# Substitutions in a minibinder against a Bacteroidales O-antigen related protein

The starting design is an 87-residue minibinder that lays two helices and their connecting loop against an O-antigen related protein from Bacteroidales.

Target sequence, possibly a single domain: MLIDSSIINKIKAEAEHSPRRRMNFCLHEDFFSNAQKMLNYFLPDTVVPIHRHQTKNETYIIISGKVEVIFTNDHKEVCNTFILNRENGVYGIDIPKGQWHTIKVKEPSLIFECSDGPYIPLLEDDILGSL

Starting binder: MLRMLLEILKVIIKEMKEGEILDKDYILQKLRKLKKSVEKLKEEGDNDEYDEIIEIIDEAKKEAKKEDFKAVIKDLEKVEEKLKKLL

In silico complex, binder last:
Amino acid sequence: MLIDSSIINKIKAEAEHSPRRRMNFCLHEDFFSNAQKMLNYFLPDTVVPIHRHQTKNETYIIISGKVEVIFTNDHKEVCNTFILNRENGVYGIDIPKGQWHTIKVKEPSLIFECSDGPYIPLLEDDILGSL
Amino acid sequence: MLRMLLEILKVIIKEMKEGEILDKDYILQKLRKLKKSVEKLKEEGDNDEYDEIIEIIDEAKKEAKKEDFKAVIKDLEKVEEKLKKLL
């Protein structure tokens, strides 16, 4: 199966109708897959709480758009901010295990995201909330 | 595998009850992955209960298409109970 404009337009339409203002498309079949791989389409009004993944790093590769990745400490204080944007030569980010992070979507954006191992749901202790 | 799937299912049910993921297309994706995960369990150790669980998931998908999320939650709770009995 090709990842082409047909799939991207479908994800975009789903995001536009979503109350979450985003939509993913999983490239893996089930919850037991040894890698989590997905496309994410984000609209600028998407809200992502500050969260962490204690057992996995996450890799984001930006395909289009502009996203700010924000690292915080466990008190919601901003430590670092990184802008992902292909026009400026910033193609992605690798987020370490345990790093509290969130994103701000500056324009409609398409990101490929992957992490190791099977799906692990976030627990309450792994979510701090909004900035 | 079965214990992992149960933990995932518990989180899905909790998020739906709290109103955090009441999004038809997102819920349908979760239900498709849940069905595929149960099919994988069935491949590793066939049991008639897995066929019943798959039928309940297929009903939940119809309910999600109608945005009847209360019915989806009720069906997922049945799936959780049936999976627990297979531990």
């Amino acid at each position: 199966m090709l990842i082409d404009s047909s799939i991207i337009n479908k994800i975009k339409a789903e995001a536009e109708h979503s109350p979450r203002r985003r939509m993913n498309f999983c490239l893996h079949e089930d919850f037991f897959s040894n890698a989590q791989k997905m496309l994410n389409y984000f609209l600028p009004d998407t809200v992502v709480p500050i969260h962490r993944h204690q057992t996995k790093n996450e890799t984001y590769i930006i395909i289009s758009g502009k996203v700010e990745v924000i690292f915080t400490n466990d008190h919601k204080e901003v430590c670092n901010t990184f802008i992902l944007n292909r026009e400026n030569g910033v193609y992605g980010i690798d987020i370490p295990k345990g790093q509290w992070h969130t994103i701000k979507v500056k324009e409609p954006s398409l990101i490929f995201e992957c992490s190791d191992g099977p799906y692990i749901p976030l627990l309450e202790d792994d979510i701090l909330g909004s900035l | 595998m079965l214990r992992m799937l149960l933990e995932i299912l518990k989180v899905i049910i909790k998020e739906m009850k709290e109103g955090e993921i009441l999004d038809k297309d997102y819920i349908l994706q979760k239900l498709r992955k849940l069905k595929k995960s149960v099919e994988k369990l069935k491949e590793e150790g066939d049991n008639d209960e897995y066929d019943e669980i798959i039928e309940i998931i297929d009903e939940a998908k119809k309910e999600a298409k109608k945005e009847d999320f209360k019915a989806v939650i009720k069906d997922l709770e049945k799936v959780e109970e049936k999976l627990k009995k297979l531990l």

All structures are computer models, and every binding outcome is predicted from them rather than measured.

Binder M1, M4, L5 and L41 gather around the target's exposed F32, while binder I8 reaches target F31, Y119 and P121. In the connecting loop, binder D23 engages target S18 and R20. Helix 2 runs from binder D25, beside target E14, to binder K40, which pairs with target D30.

Substitutions always refer to the binder. Each trial modifies, and is compared with, the best design so far, called the working design.

## Trial 1. D23E+D25F+K36R

The predicted effect of D23E+D25F+K36R on binding is an improvement. In helix 2, D25 sits close to the like charge of target E14. Phenylalanine removes that pairing and spreads across target K10, E14, M23 and F25, plausibly trading repulsion for buried nonpolar surface. Binder E23 preserves the hydrogen bond to target S18 and salt bridge to R20, and binder R36 rests against target E29. The individual contributions are unresolved, and all three are carried forward.

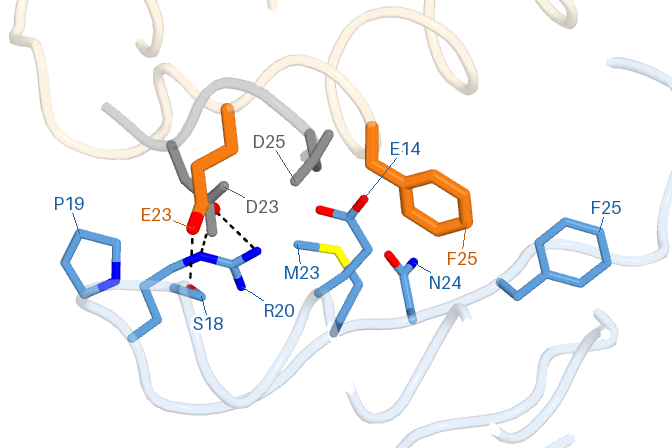
D23E and D25F near target E14, S18, R20 and M23, with old side chains gray, new ones orange and target residues blue. Only one of the repeated predictions is pictured each time, with dashes for its possible hydrogen bonds; some don't hold up in repeat predictions, and the text doesn't count them.

## Trial 2. L34Y+R36K+S37I

The L34Y+R36K+S37I variant is predicted to lose much of its affinity. No reliable bound arrangement emerges, so any explanation rests on the old contacts. Isoleucine cannot reproduce the hydrogen bond from binder S37 to the backbone of target F31, and tyrosine may crowd a site where binder L34 only grazes that residue. The variant is discarded.

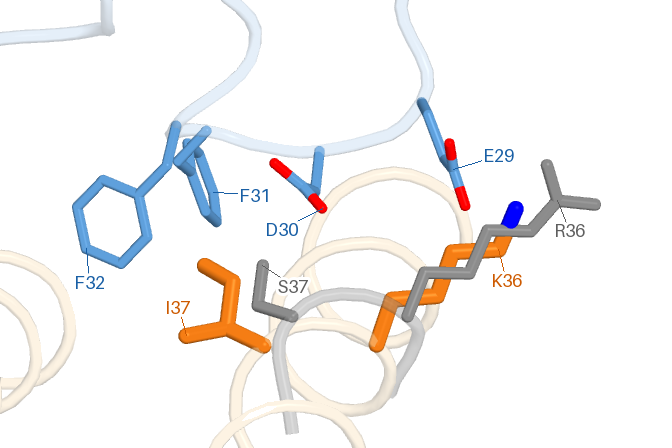
S37I and R36K beside target E29, D30, F31 and F32.

## Trial 3. I8F+E23W+R36Y

Bearing I8F+E23W+R36Y, the binder is expected to bind far less strongly, and its placement is uncertain. Binder I8, in helix 1, normally fits against target F31, Y119 and P121, where a ring may be too bulky. Tryptophan cannot pair with target R20, and tyrosine removes a positive charge near target E29. None is kept.

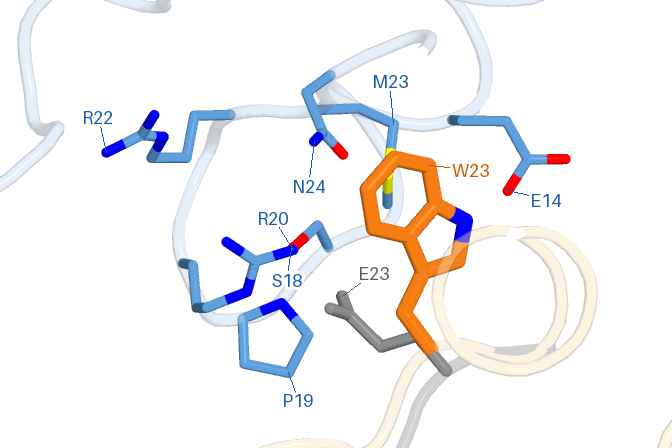
E23W, overlaid on the working design's pose, near target S18, P19, R20 and M23.

## Trial 4. E23M+F25Y+K40V

As a result of E23M+F25Y+K40V, predicted affinity decreases sharply. Binder M23 and V40 still touch the target but forfeit the salt bridges to its R20 and D30. Binder Y25 retains only target E14 from the patch that phenylalanine covers. Losing both charge pairs and some nonpolar contact could explain the drop, and the working design stands.

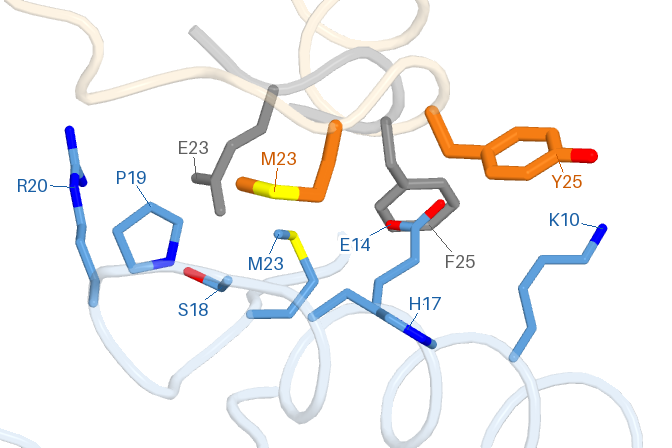
E23M and F25Y near target K10, E14, S18, R20 and M23.

## Trial 5. E18D+R36K

For E18D+R36K, computed binding is on par with that of the working design. Binder position 18, in helix 1, makes no persistent target contact with either acid. Binder K36 lies against target E29 and D30, preserving a positive charge by this acidic loop. Neither is adopted, but the tolerance suggests that R36K is not the main problem in trial 2.

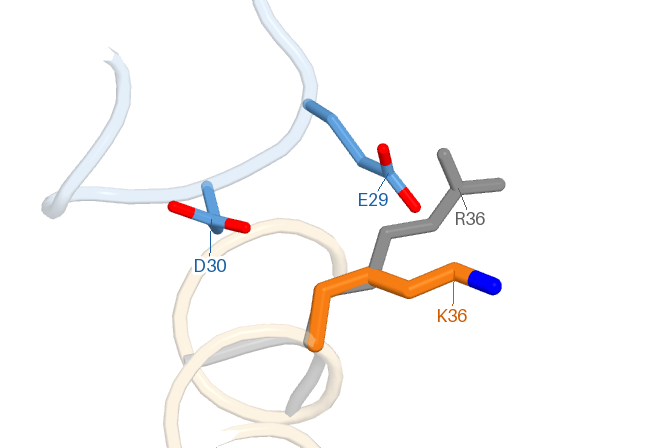
R36K beside target E29 and D30.

## Trial 6. I12F+F25N

Note that I12F+F25N is expected to weaken the complex greatly. In helix 1, the change at position 12 gives up contact with target F31. Binder N25 hydrogen-bonds to target E14 but leaves target K10, M23 and F25 uncovered. One polar bond apparently cannot repay the surface lost at the two sites, and the pair is dropped.

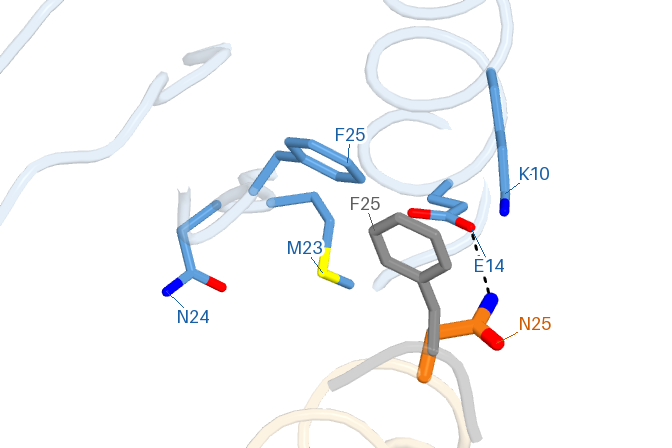
F25N facing target K10, E14, M23 and F25.

## Trial 7. I8E+F25K

The predicted effect of I8E+F25K on binding is a large reduction, with no dependable model of the complex. Both substitutions put charges where hydrophobic side chains meet the target. Glutamate would face target F31, Y119 and P121, probably at a cost in desolvation. Lysine might complement target E14 but lacks the ring's broad face. Neither is retained.

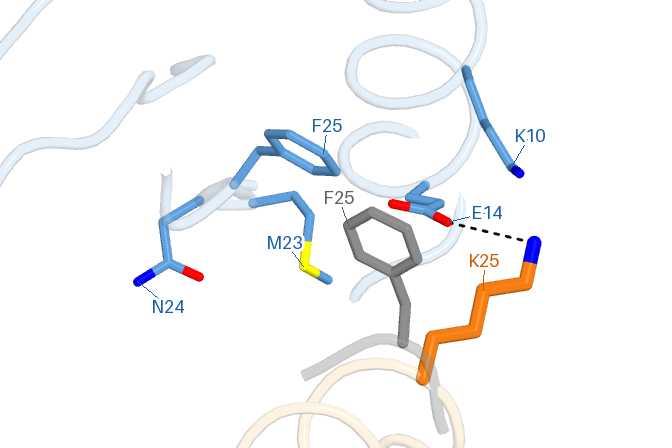
F25K near target K10, E14, M23 and F25.

## Trial 8. K30M+S37I

The K30M+S37I variant is predicted to lose affinity. Binder I37 touches target D30, F31 and F32 but lacks serine's hydrogen bond to the F31 backbone, while binder M30 largely withdraws from that residue. Binder R32 also loses its bond to the target C26 backbone. Together with trial 2, this suggests that a small polar residue suits position 37, although S37I is never tested alone. The working design is unchanged.

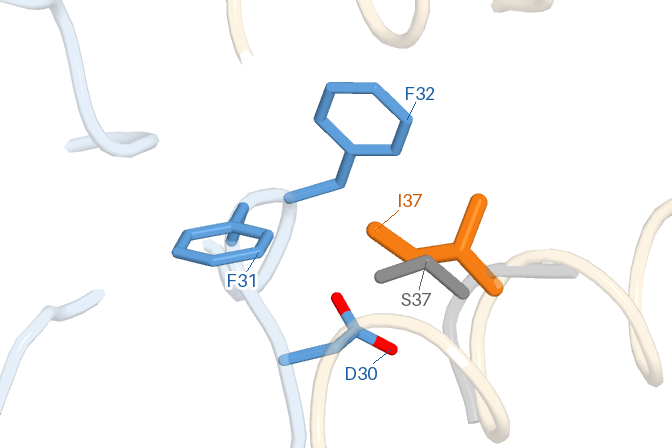
S37I against target D30, F31 and F32.

## Trial 9. M4H+K40R

Bearing M4H+K40R, the binder is predicted to bind more strongly. In helix 1, H4 maintains methionine's contact with target F32 and adds a hydrogen bond to the backbone of target Y119. Binder R40 keeps the salt bridge to target D30 and adds a hydrogen bond to the target F32 backbone. Each adds polar anchoring while still covering the ring, so either may drive the gain. Both join the working design.

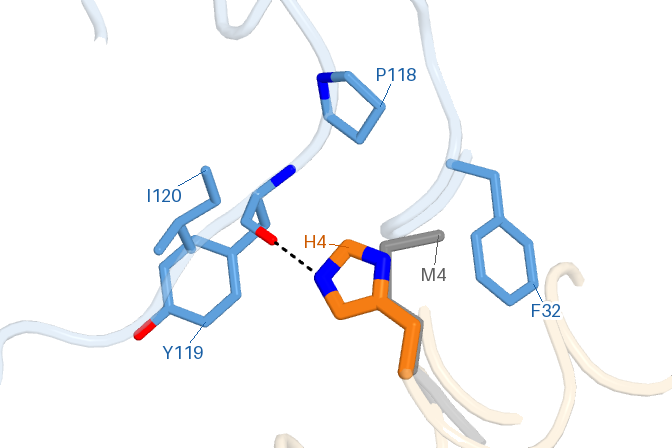
M4H among target F32, P118, Y119 and I120.

## Trial 10. E23D+K30Q+K33M

With E23D+K30Q+K33M, predicted affinity holds about level. Binder M33 touches the same target residues as lysine (C26, H28, D30 and F31), suggesting that the aliphatic chain matters more here than the charge. Binder Q30 only brushes target F31, and binder D23 shifts from target S18 and R20 toward the like-charged E14. Opposing effects may cancel, and the set is not adopted.

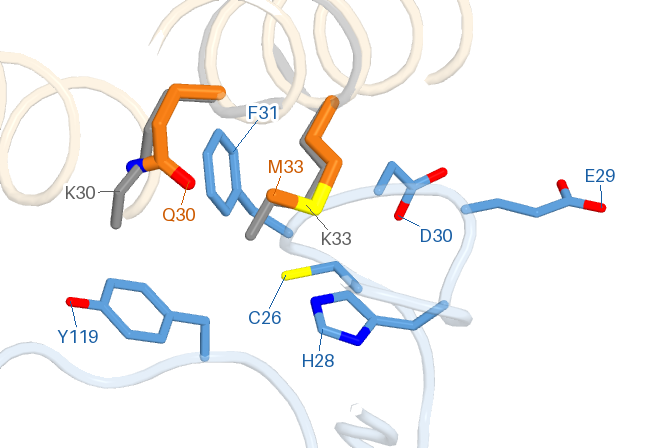
K33M and K30Q near target C26, H28, D30 and F31.

## Trial 11. E23D+Q29E+K30Q

The E23D+Q29E+K30Q variant has computed binding comparable to the working design's. This time binder D23 keeps the bonds to target S18 and R20, so either acid can serve. Binder E29 loses glutamine's hydrogen bonds to the backbone of target N24 and C26, and binder Q30 again has little contact. The contacts do not explain why these losses cost so little. Nothing is carried forward.

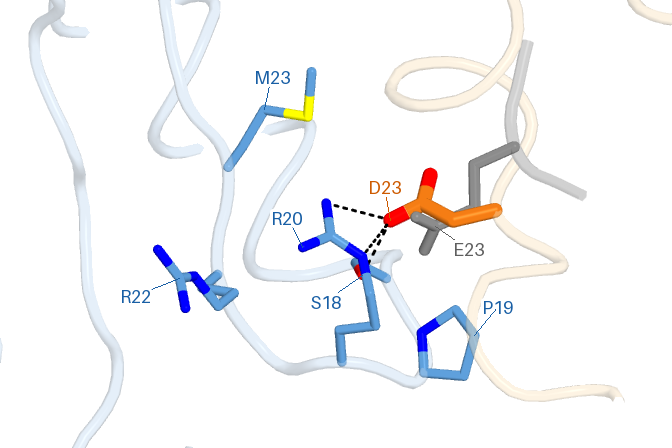
E23D beside target S18, P19 and R20.

## Trial 12. E23Y+Q29M+R40H

E23Y+Q29M+R40H is expected to weaken the complex substantially. Binder Y23 lies over target S18, P19 and M23 without the salt bridge to R20, and binder M29 loses both backbone hydrogen bonds. Binder H40 hydrogen-bonds to target D30 in place of a salt bridge. As in trial 4, removing both charge pairs is a likely cause, and the variant is set aside.

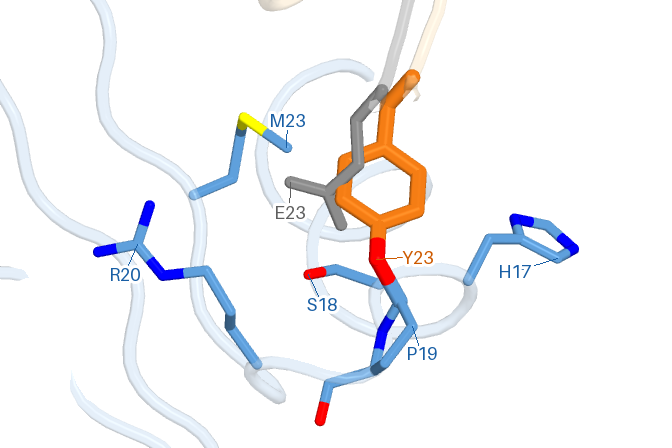
E23Y near target S18, P19, R20 and M23.

## Trial 13. I8L+F25K

The effect of I8L+F25K on predicted binding is a large reduction, and again the binder cannot be placed reliably. Leucine preserves the hydrophobicity of position 8, which directs suspicion toward F25K, shared with trial 7. Its different branching could still fit poorly against target F31, Y119 and P121. Both are discarded.

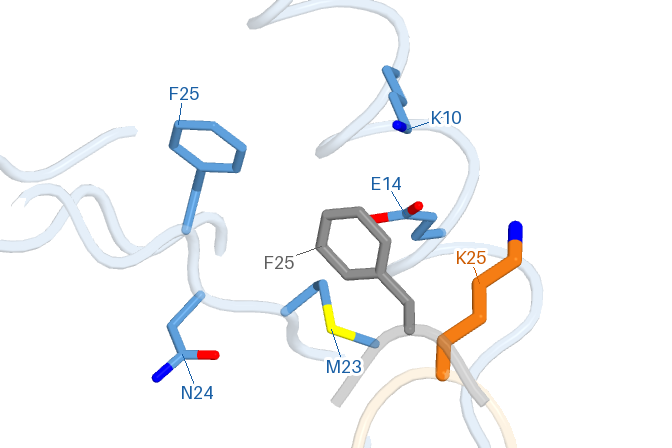
F25K beside target K10, E14, M23 and F25.

## Trial 14. E7F+K30Q+K33M

The E7F+K30Q+K33M variant is predicted to gain affinity. Binder E7 has no lasting target contact, whereas F7 extends from helix 1 onto target P121 and L123, a nonpolar surface suited to a ring. Binder Q30 and M33 behave as in trial 10, where they accompany E23D without a net gain. That comparison points to E7F as the likely source without strictly isolating it. All three are carried forward.

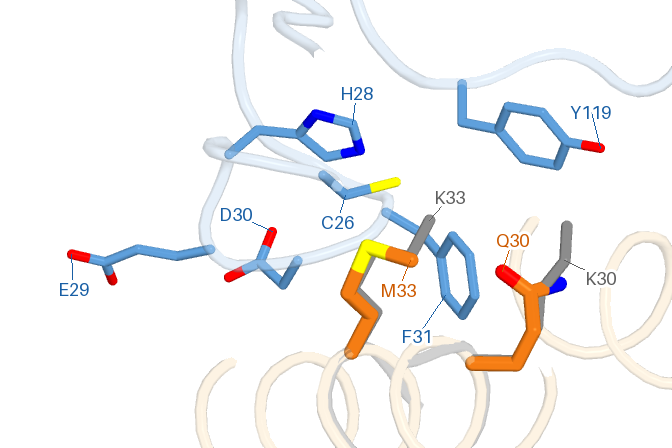
K33M and K30Q beside target C26, H28, D30 and F31.

## Trial 15. L22N+E23D+Q29E

Bearing L22N+E23D+Q29E, the binder is modelled to bind with about the same strength. In the loop, N22 only skims target P19, and D23 maintains the links to target S18 and R20. Binder E29 keeps a hydrogen bond to the target C26 backbone but loses the one to N24. The main anchors persist, which may explain the tolerance. The working design stays.

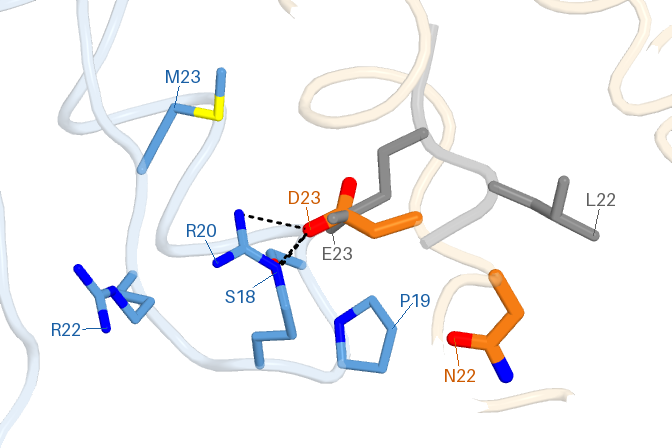
E23D and L22N near target S18, P19 and R20.

## Trial 16. E20K+L22N+E23D

After E20K+L22N+E23D, predicted affinity is essentially unchanged. Binder positions 20 and 22 have little target contact before or after, so even the charge reversal appears harmless. Binder D23 reproduces glutamate's interactions with target S18, R20 and M23. These substitutions are not adopted.

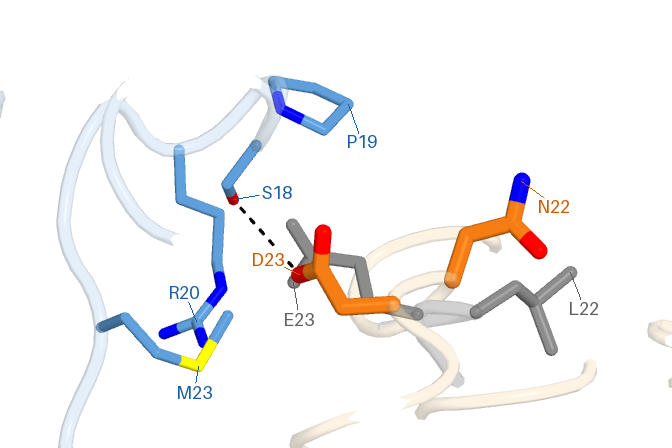
E23D and L22N beside target S18, P19, R20 and M23.

## Final design

The best design comes from trial 14 and carries M4H+E7F+D23E+D25F+K30Q+K33M+K36R+K40R. Its interface is modelled with confidence, and its predicted binding is far stronger than that of the starting design.

Final binder: MLRHLLFILKVIIKEMKEGEILEKFYILQQLRMLKRSVERLKEEGDNDEYDEIIEIIDEAKKEAKKEDFKAVIKDLEKVEEKLKKLL

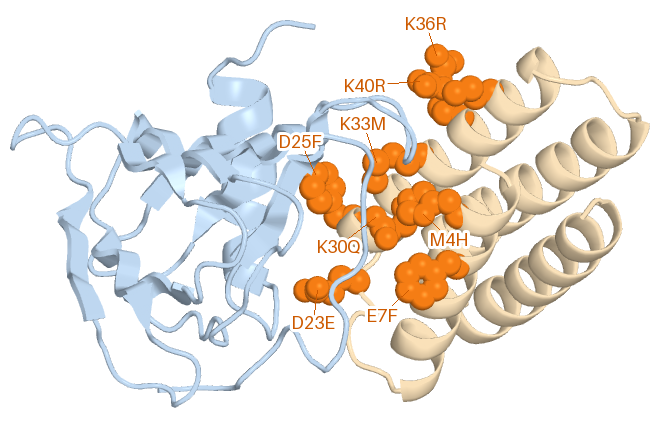
The whole final complex, with the target pale blue, the binder pale orange and side chains that differ from the start as orange spheres.

## What the target wants from a binder

The predictions favor nonpolar coverage at both ends of the site, though these preferences are inferred from combined substitutions. Phenylalanine at binder position 25 covers target K10, E14, M23 and F25. Binder F7, I8, V11 and I12 together cover target F31, Y119, P121 and L123, while binder M1, L5 and L41 surround target F32.

The favored polar anchors are an acid at binder position 23 for target R20 and a basic residue, probably best arginine, at 40 for target D30. Binder H4 and S37 supply hydrogen bonds to the target backbone. There is more latitude at binder position 29 (glutamine or glutamate), 33 (lysine or methionine) and 36 (lysine or arginine), and at the peripheral positions 18, 20 and 22.

The predictions argue against charged or polar replacements for binder F25, including even tyrosine, and against replacing I8, enlarging I12 or putting isoleucine at 37. They also disfavor giving up the salt bridges at positions 23 and 40 for uncharged contact.